Biochemist: The target is a carrier domain-containing protein from Pseudomonas, and the site is rich in carboxylates, with a few basic residues alongside. How does an antibody compete with water for so much charge?

The target: MEDKVLRLIEEAMEADEGSLSRGQNLDWDSIAVLTFMSLADEHLGKTLAANRLNGCKTVDDVITLVTEQ

The starting antibody Fv: VH: QVQLQQPGSELVRPGASVKLSCKASGYTFTGYFMHWVKQRPGQGLEWIGNIFPGDGDTNYNEKFKRKATLTVDTSSNTAYMELSSLTSEDSAVYFCTVGRHKYWGQGTSVTVSS VL: DVVMTQTPLSLPVSLGDQASISCRSSQSLLGRAGGNYLHWYLQKPGQSPKLLIYKASNLASGVPDRFSGSGSGTDFTLKISRVEAEDLGVYFCSQAYLGSSTFGGGTKLEIK

The predicted pose of the binder on its target:
Amino acid sequence: MEDKVLRLIEEAMEADEGSLSRGQNLDWDSIAVLTFMSLADEHLGKTLAANRLNGCKTVDDVITLVTEQ
Amino acid sequence: QVQLQQPGSELVRPGASVKLSCKASGYTFTGYFMHWVKQRPGQGLEWIGNIFPGDGDTNYNEKFKRKATLTVDTSSNTAYMELSSLTSEDSAVYFCTVGRHKYWGQGTSVTVSS
Amino acid sequence: DVVMTQTPLSLPVSLGDQASISCRSSQSLLGRAGGNYLHWYLQKPGQSPKLLIYKASNLASGVPDRFSGSGSGTDFTLKISRVEAEDLGVYFCSQAYLGSSTFGGGTKLEIK
Repeated sequence: MEDKVLRLIEEAMEADEGSLSRGQNLDWDSIAVLTFMSLADEHLGKTLAANRLNGCKTVDDVITLVTEQ
Repeated sequence: QVQLQQPGSELVRPGASVKLSCKASGYTFTGYFMHWVKQRPGQGLEWIGNIFPGDGDTNYNEKFKRKATLTVDTSSNTAYMELSSLTSEDSAVYFCTVGRHKYWGQGTSVTVSS
Repeated sequence: DVVMTQTPLSLPVSLGDQASISCRSSQSLLGRAGGNYLHWYLQKPGQSPKLLIYKASNLASGVPDRFSGSGSGTDFTLKISRVEAEDLGVYFCSQAYLGSSTFGGGTKLEIK
């Protein structure tokens, strides 16, 4: 679910819960990316590549990446 | 306005189970993790676990994995916690909370009495 | 696991006194973005906890400015500049980082 991905991005970026929106630009570092990879495995059952996540510029990009199969 | 409504009290027998409710309003119920917290009289607060109502994903404090079961009913915006095999150690006030503990229900006082 | 230790356990005061409550964590609560994941709550008798201060030093909405929070890493302090009757109750610190939370044992602020 898209809302769940938002909550996990917020956690990984150490942002306030509910503070991010889909069109928002991501300004996240490599530690946040690795944290999100761990959260996605645990809560979404998804194994995501760091290089793909580093290429995401917006929250929407991450949602799209997570929903690909 | 975010509101979490909980019943005030439950009186139960040892060995029984009880299902506590938390009715949410004022926000998108399926979009945020909901947490449950235990407070015994005169003691501190213990985190029990959380649930994501949108998909039912649960995470538990290891101490409570065999005690508590978290569920939701998205049609009524209500979260539930079932406590099993009740003992006197389970007599406590139980809170639901959202917004990383910014918003709290008023708590349900569970009394386990022989 | 993170252990949160509050001192004192009980703090008797007269109205108008200054009050100071300490919270120490077994691990640093300083996040990579520079925020401290330490929060303070007040629980009045018969009520649920209410958020007072989030991320160590930020006052929650509607909280009077006689409350302040300070500290970083492992050592944190809540101060009340002039205690009023509505401030009496039990104060809890908590850490909430990466989904779970841990609470301190509480400090009871009460009249002498």

Structural biologist: Generally by replacing that water with opposite charges and hydrogen bonds. All structures and outcomes here are computed rather than measured. Numbering is sequential along each chain, and residues without a chain label are the target's.

Biochemist: Take heavy-chain F to S at position 52 and light-chain Y to S at position 97. The phenylalanine rests against D3 and K4, and the tyrosine hydrogen-bonds to E14. Is predicted binding an improvement or a regression?

Structural biologist: A large regression. No reliable pose emerges, so lost aromatic packing is only a guess at the cause.

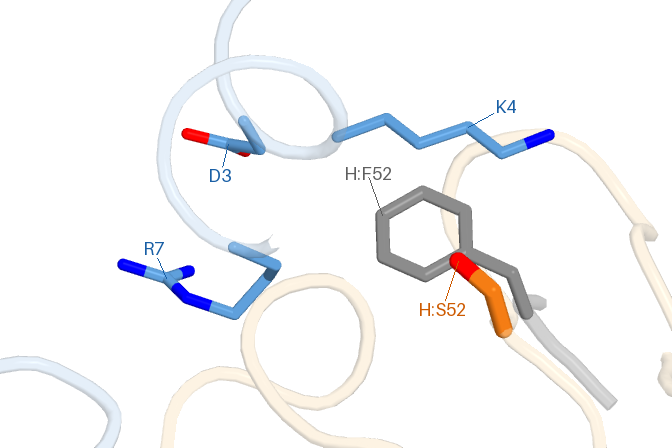
Heavy-chain F to S at position 52, overlaid on the earlier pose, with the old side chain gray, the new orange, and target D3, K4 and R7 blue. Each close-up shows one of several predicted models, with close polar atoms joined by dashes; the text counts only contacts that most of the models share.

Biochemist: Next come heavy-chain H to R at position 101 and light-chain L to I at position 98. The histidine has no steady contact, while the leucine holds E11 through packing and a backbone hydrogen bond. What is the expected affinity change?

Structural biologist: A decrease. Isoleucine keeps E11 and adds L39, and arginine finds no partner. Light-chain Y37 and Y97 lose their hydrogen bonds to E14, perhaps reflecting disturbed loops.

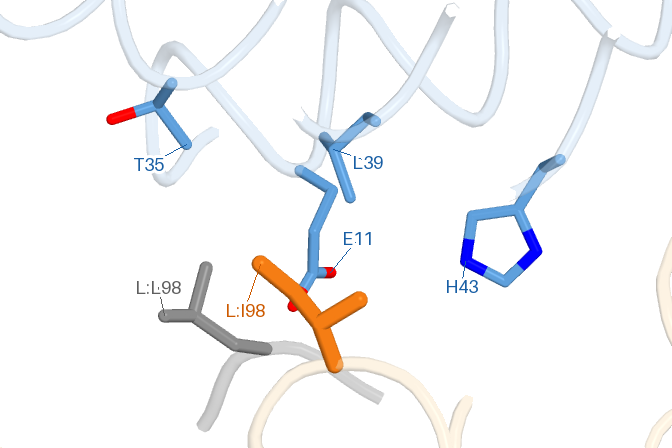
Light-chain L to I at position 98, with target E11, L39 and H43.

Biochemist: Consider heavy-chain F to A at position 33 and F to R at position 52, plus light-chain R to I at position 32. The rings cover R7, D3 and K4, and the original arginine pairs with E14. Does this strengthen the modelled hold?

Structural biologist: No, it gets far weaker, with no dependable pose to show which substitution is responsible.

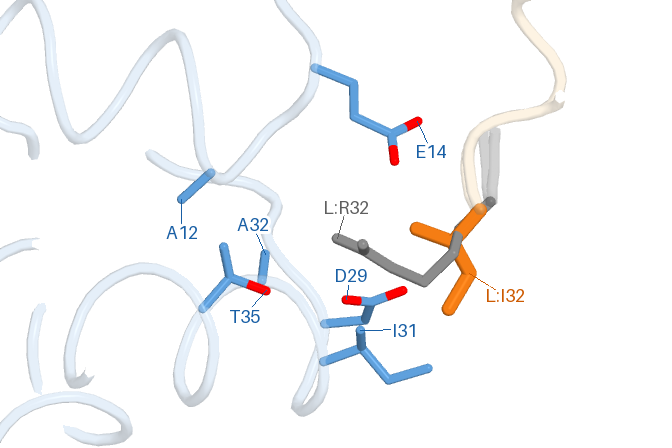
Light-chain R to I at position 32, overlaid on the earlier pose, with target A12, E14 and I31.

Biochemist: What about light-chain R to H at position 32 and Y to T at position 97? Both old residues contact E14, and the arginine also reaches A12 and I31. Improvement or regression?

Structural biologist: A predicted improvement, and both carry forward. Histidine gives up the salt bridge, keeps hydrogen bonds to A12 and E14, and adds packing against A32. Threonine only grazes E11. The ring may fit this patch better, though neither substitution is tested alone.

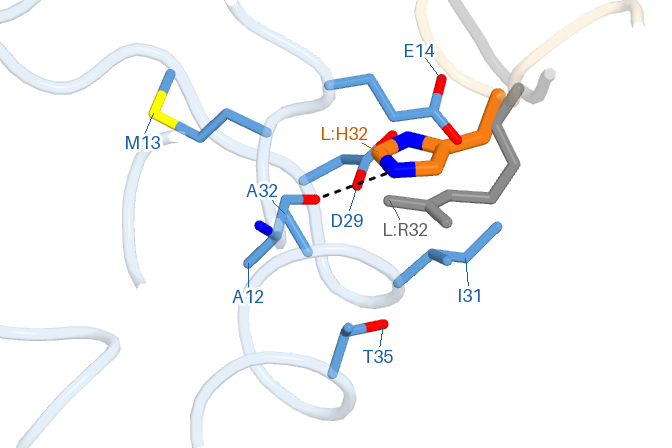
Light-chain R to H at position 32, with target A12, E14, I31 and A32.

Biochemist: Now add heavy-chain F to W at position 33 and light-chain A to T at position 33. The phenylalanine lies against R7, and the alanine's backbone bonds to E14. How does expected affinity change?

Structural biologist: It increases, making this the best design so far. Tryptophan spans K4 and R7, while threonine adds packing and a side-chain hydrogen bond to E14. The broader ring, the hydroxyl or both could be helping.

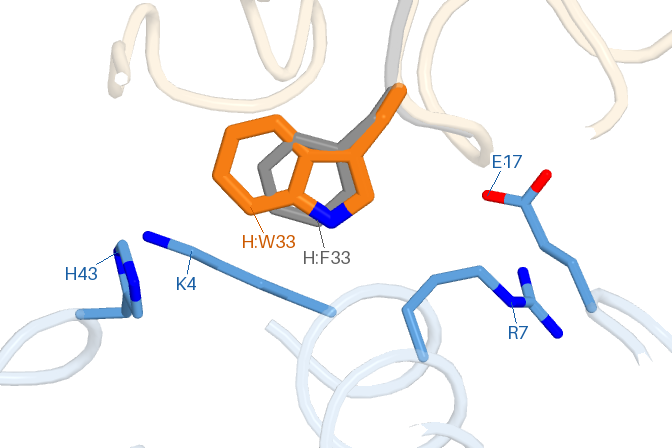
Heavy-chain F to W at position 33, with target K4 and R7.

Biochemist: Suppose we combine heavy-chain R to G at position 100 with light-chain L to I at position 98. The arginine forms a salt bridge with E11, which the leucine also touches. Is the hold stronger?

Structural biologist: No, predicted binding is much weaker. The bridge disappears, the pose shifts, and light-chain H32 and T33 lose backbone bonds to E14. The positive charge may help anchor the antibody.

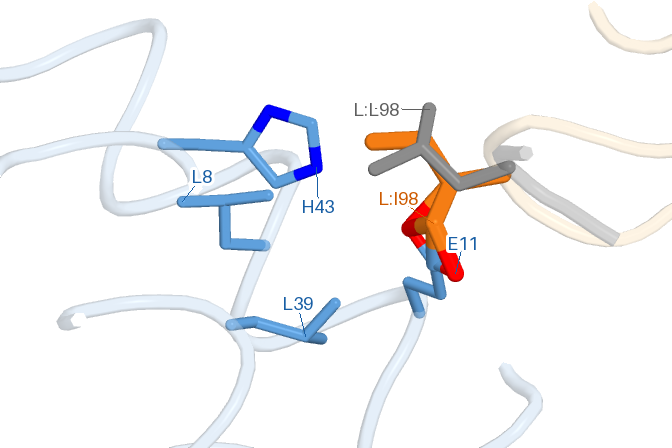
Light-chain L to I at position 98, with target L8, E11 and L39.

Biochemist: Another mutant has heavy-chain T to S at position 28 and R to K at position 100, plus light-chain Y to L at position 37. The threonine has no steady partner, the arginine pairs with E11, and the tyrosine bonds to E14's backbone. Does binding improve or regress?

Structural biologist: It is predicted to improve, and all three are kept. Lysine preserves the bridge, serine stays free, and leucine rests against E14, whose backbone now bonds to light-chain K55. That handover may contribute.

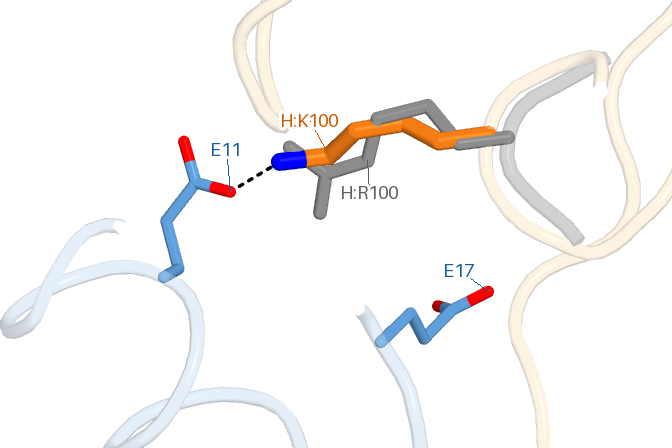
Heavy-chain R to K at position 100, with target E11 and E17.

Biochemist: Then take heavy-chain K to R at position 100, with light-chain G to E at position 35 and A to E at position 60. Only the lysine has a steady partner, E11. What affinity change is expected?

Structural biologist: None to speak of, so the mutant is set aside. Arginine keeps the bridge and adds a backbone bond to E17, and neither new glutamate engages. Either cation seems to serve.

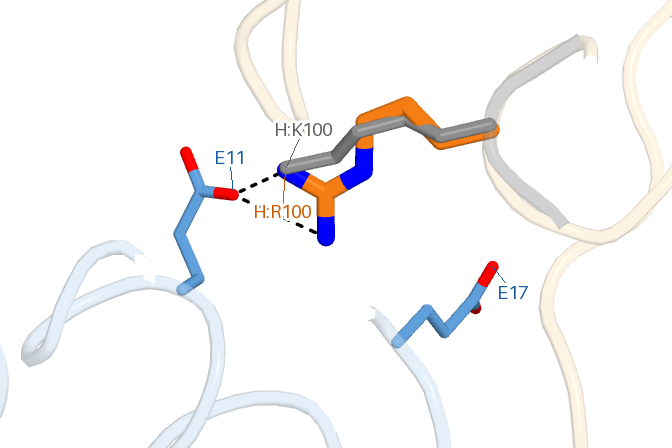
Heavy-chain K to R at position 100, with target E11 and E17.

Biochemist: Light-chain H32 now contacts A12, E14, D29, I31 and A32, and light-chain L98 holds E11. Do H to E at position 32 and L to H at position 98 tighten the grip?

Structural biologist: No, computed binding is far weaker, and the pose is uncertain. A carboxylate beside E14 and D29 would plausibly be repelled, though the other substitution may also matter.

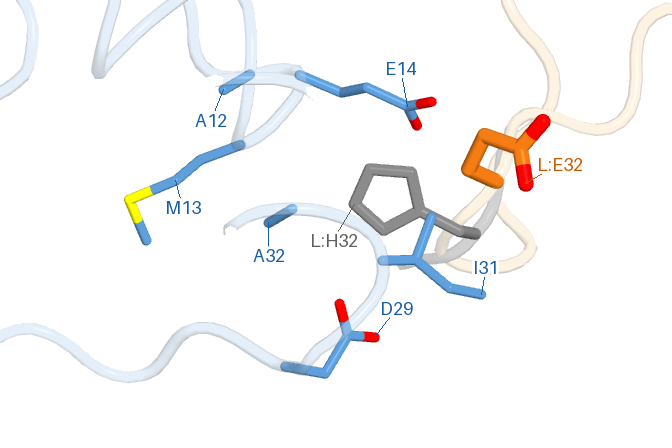
Light-chain H to E at position 32, with target E14, D29 and I31.

Biochemist: How about heavy-chain D to R at position 57 and light-chain G to Q at position 31? The aspartate pairs with K4 and hydrogen-bonds to H43, and the glycine skims E14. Improvement or regression?

Structural biologist: A large predicted regression, again without a trustworthy pose. Placing a positive charge opposite K4 is a likely contributor.

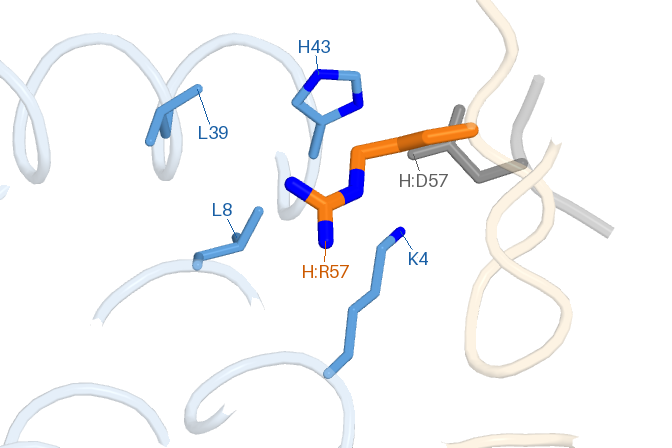
Heavy-chain D to R at position 57, overlaid on the earlier pose, with target K4 and H43.

Biochemist: Next are heavy-chain G to S at position 99 and light-chain T to I at position 97. The glycine's backbone bonds to E17, and the threonine brushes E11. What happens to expected affinity?

Structural biologist: It decreases. Serine keeps the E17 bond and isoleucine has no steady contact, but heavy-chain K100 and light-chain L98 both release E11. The added bulk may displace these neighbors.

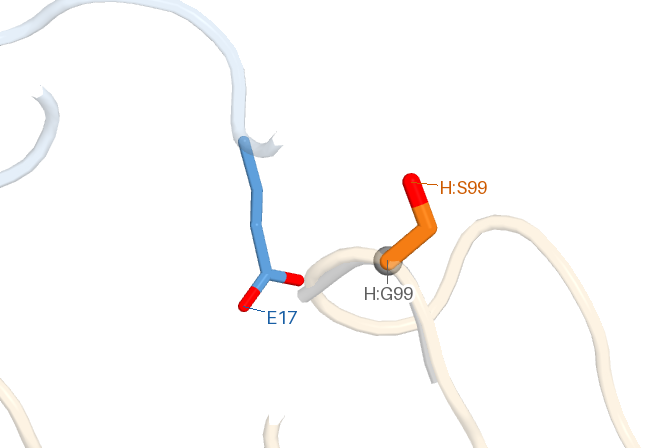
Heavy-chain G to S at position 99, with target E17.

Biochemist: Take heavy-chain D to G at position 57 and light-chain G to S at position 31, where the old residues hold K4 and H43 and skim E14, respectively. Does that strengthen binding?

Structural biologist: No, it is predicted to weaken. Serine gains a hydrogen bond to E14, but light-chain H32 loses contacts with A12 and E14, and the new glycine hardly reaches K4. One added bond apparently cannot repay those losses.

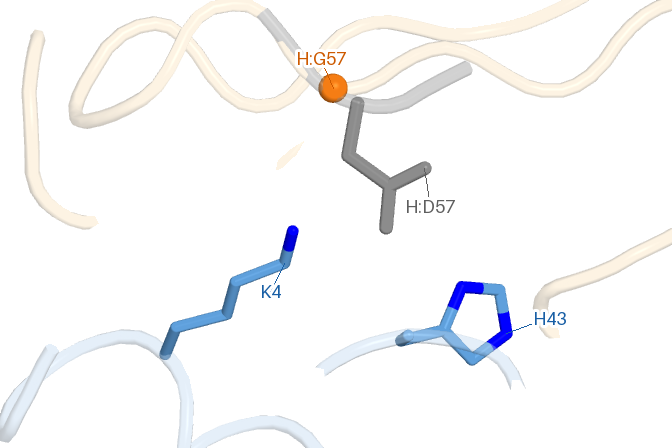
Heavy-chain D to G at position 57, with target K4 and H43.

Biochemist: Consider heavy-chain G to T at position 31 and light-chain K to R at position 55. The glycine's backbone bonds to R7, and the lysine engages D16 and E14's backbone. Improvement or regression over the best design so far?

Structural biologist: Neither; predicted binding is on par, and it is not adopted. Threonine keeps R7 and takes over D3 from heavy-chain F52, while arginine keeps only the D16 bridge. Gains and losses may cancel.

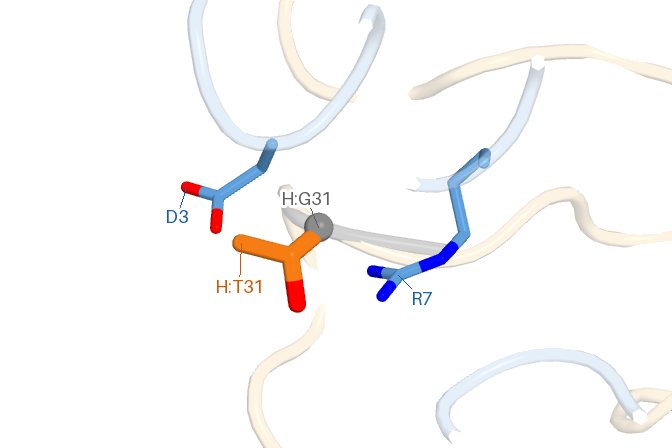
Heavy-chain G to T at position 31, with target D3 and R7.

Biochemist: With heavy-chain G31 bonded to R7 and heavy-chain F52 against D3 and K4, what affinity change is expected from G to F at position 31 and F to L at position 52?

Structural biologist: A large decrease. The new ring meets D3 and leucine retains K4, but heavy-chain Y32 leaves R7 and heavy-chain W33 leaves K4. The aromatic cluster seems to loosen.

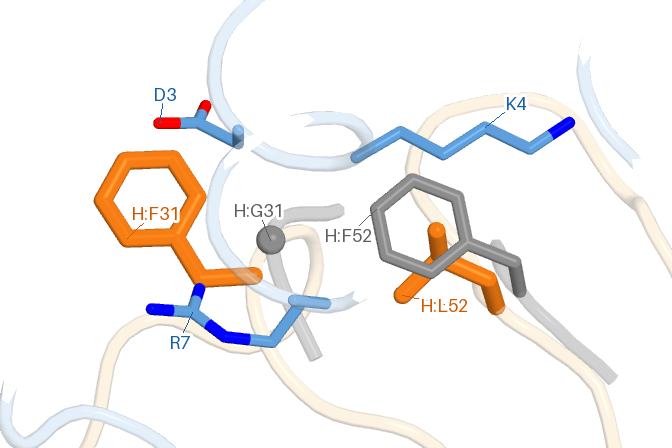
Heavy-chain G to F at position 31 and F to L at position 52, with target D3, K4 and R7.

Biochemist: Now heavy-chain G to S at position 31 joins light-chain G to N at position 31 and L to G at position 98. The old residues meet R7, E14 (faintly) and E11, respectively. Is the hold firmer?

Structural biologist: No, the modelled hold is far weaker. Serine bonds to D3 and asparagine touches E14, but glycine scarcely reaches E11, and heavy-chain K100 loses its bridge. Releasing E11 probably outweighs the additions.

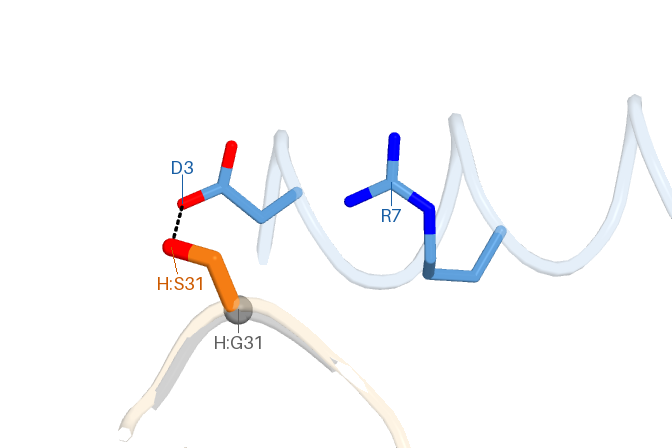
Heavy-chain G to S at position 31, with target D3 and R7.

Biochemist: What of heavy-chain G to Q at position 31 and F to V at position 52, plus light-chain Y to F at position 54? The first two positions contact R7, D3 and K4, and the framework tyrosine grazes D16. Does binding improve or regress?

Structural biologist: It regresses sharply in the prediction. Glutamine reaches G18, valine keeps only K4, and the new phenylalanine has no steady contact. Heavy-chain Y32 and W33 again slip off R7 and K4, suggesting disrupted packing.

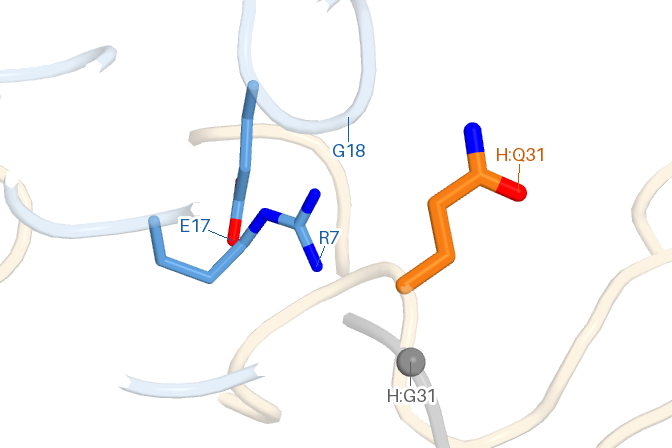
Heavy-chain G to Q at position 31, with the old binder overlaid on the new pose, and target R7, E17 and G18.

Biochemist: Take heavy-chain K to H at position 100 and light-chain T to N at position 33. The lysine pairs with E11, and the threonine's hydroxyl bonds to E14. What is the expected affinity change?

Structural biologist: A decrease. Histidine contacts E17 instead of E11, and asparagine gains M13's backbone but loses the side-chain bond to E14. Histidine, being mostly neutral, is probably a poor replacement for a cation.

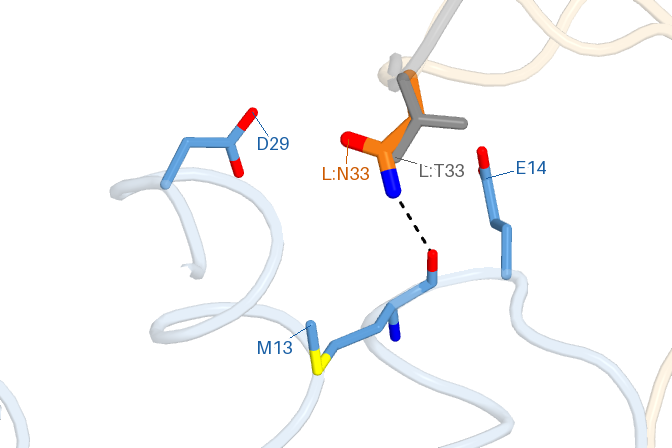
Light-chain T to N at position 33, with target M13, E14 and D29.

Biochemist: Consider heavy-chain F to Y at position 52 and light-chain G to H at position 31. The phenylalanine covers D3 and K4, and the glycine skims E14. Do they strengthen the hold?

Structural biologist: No, predicted binding gets far weaker. Tyrosine bonds to K4's backbone but leaves D3. The new histidine presses against E14 while light-chain H32 loses contacts with A12 and E14, suggesting crowding in that loop.

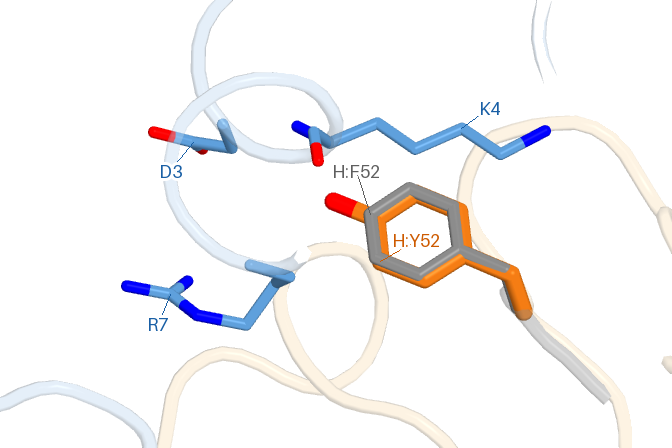
Heavy-chain F to Y at position 52, with target D3, K4 and R7.

Biochemist: Which design is best overall?

Structural biologist: The one carrying heavy-chain S28, W33 and K100 with light-chain H32, T33, L37 and T97. It is predicted to bind far better than the start, and its interface is modelled with confidence.

Its sequence: VH: QVQLQQPGSELVRPGASVKLSCKASGYSFTGYWMHWVKQRPGQGLEWIGNIFPGDGDTNYNEKFKRKATLTVDTSSNTAYMELSSLTSEDSAVYFCTVGKHKYWGQGTSVTVSS VL: DVVMTQTPLSLPVSLGDQASISCRSSQSLLGHTGGNLLHWYLQKPGQSPKLLIYKASNLASGVPDRFSGSGSGTDFTLKISRVEAEDLGVYFCSQATLGSSTFGGGTKLEIK

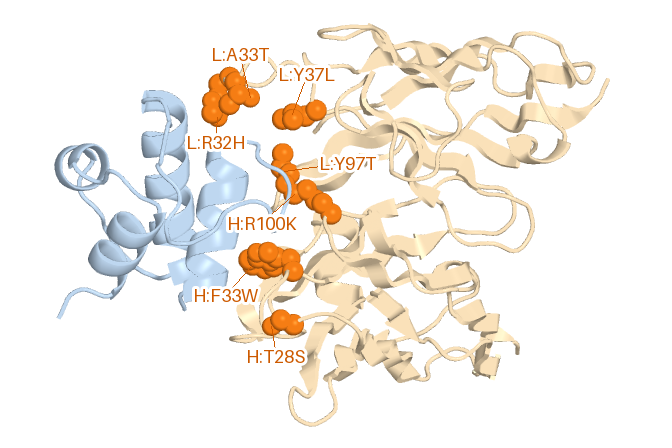
The final complex, with the target pale blue, the binder pale orange, and side chains that differ from the start as orange spheres.

Biochemist: So what does this target want from a binder?

Structural biologist: The substitutions come in groups, so each preference is an inference. The predictions favor matched charges: lysine or arginine at heavy-chain 100 for E11 and at light-chain 55 for D16, and aspartates at heavy-chain 55 and 57 for K4. They favor aromatic packing over D3, K4 and R7 from heavy-chain Y32, W33 and F52. Around E14 they favor the hydrogen bonds of light-chain H32 and T33 with packing from light-chain L37, while light-chain L98 supports E11.

They disfavor like charges facing each other and changes that release E11. Every mutant replacing heavy-chain F52, light-chain G31 or light-chain L98 fares worse, so those are best preserved, even when a replacement offers a new contact.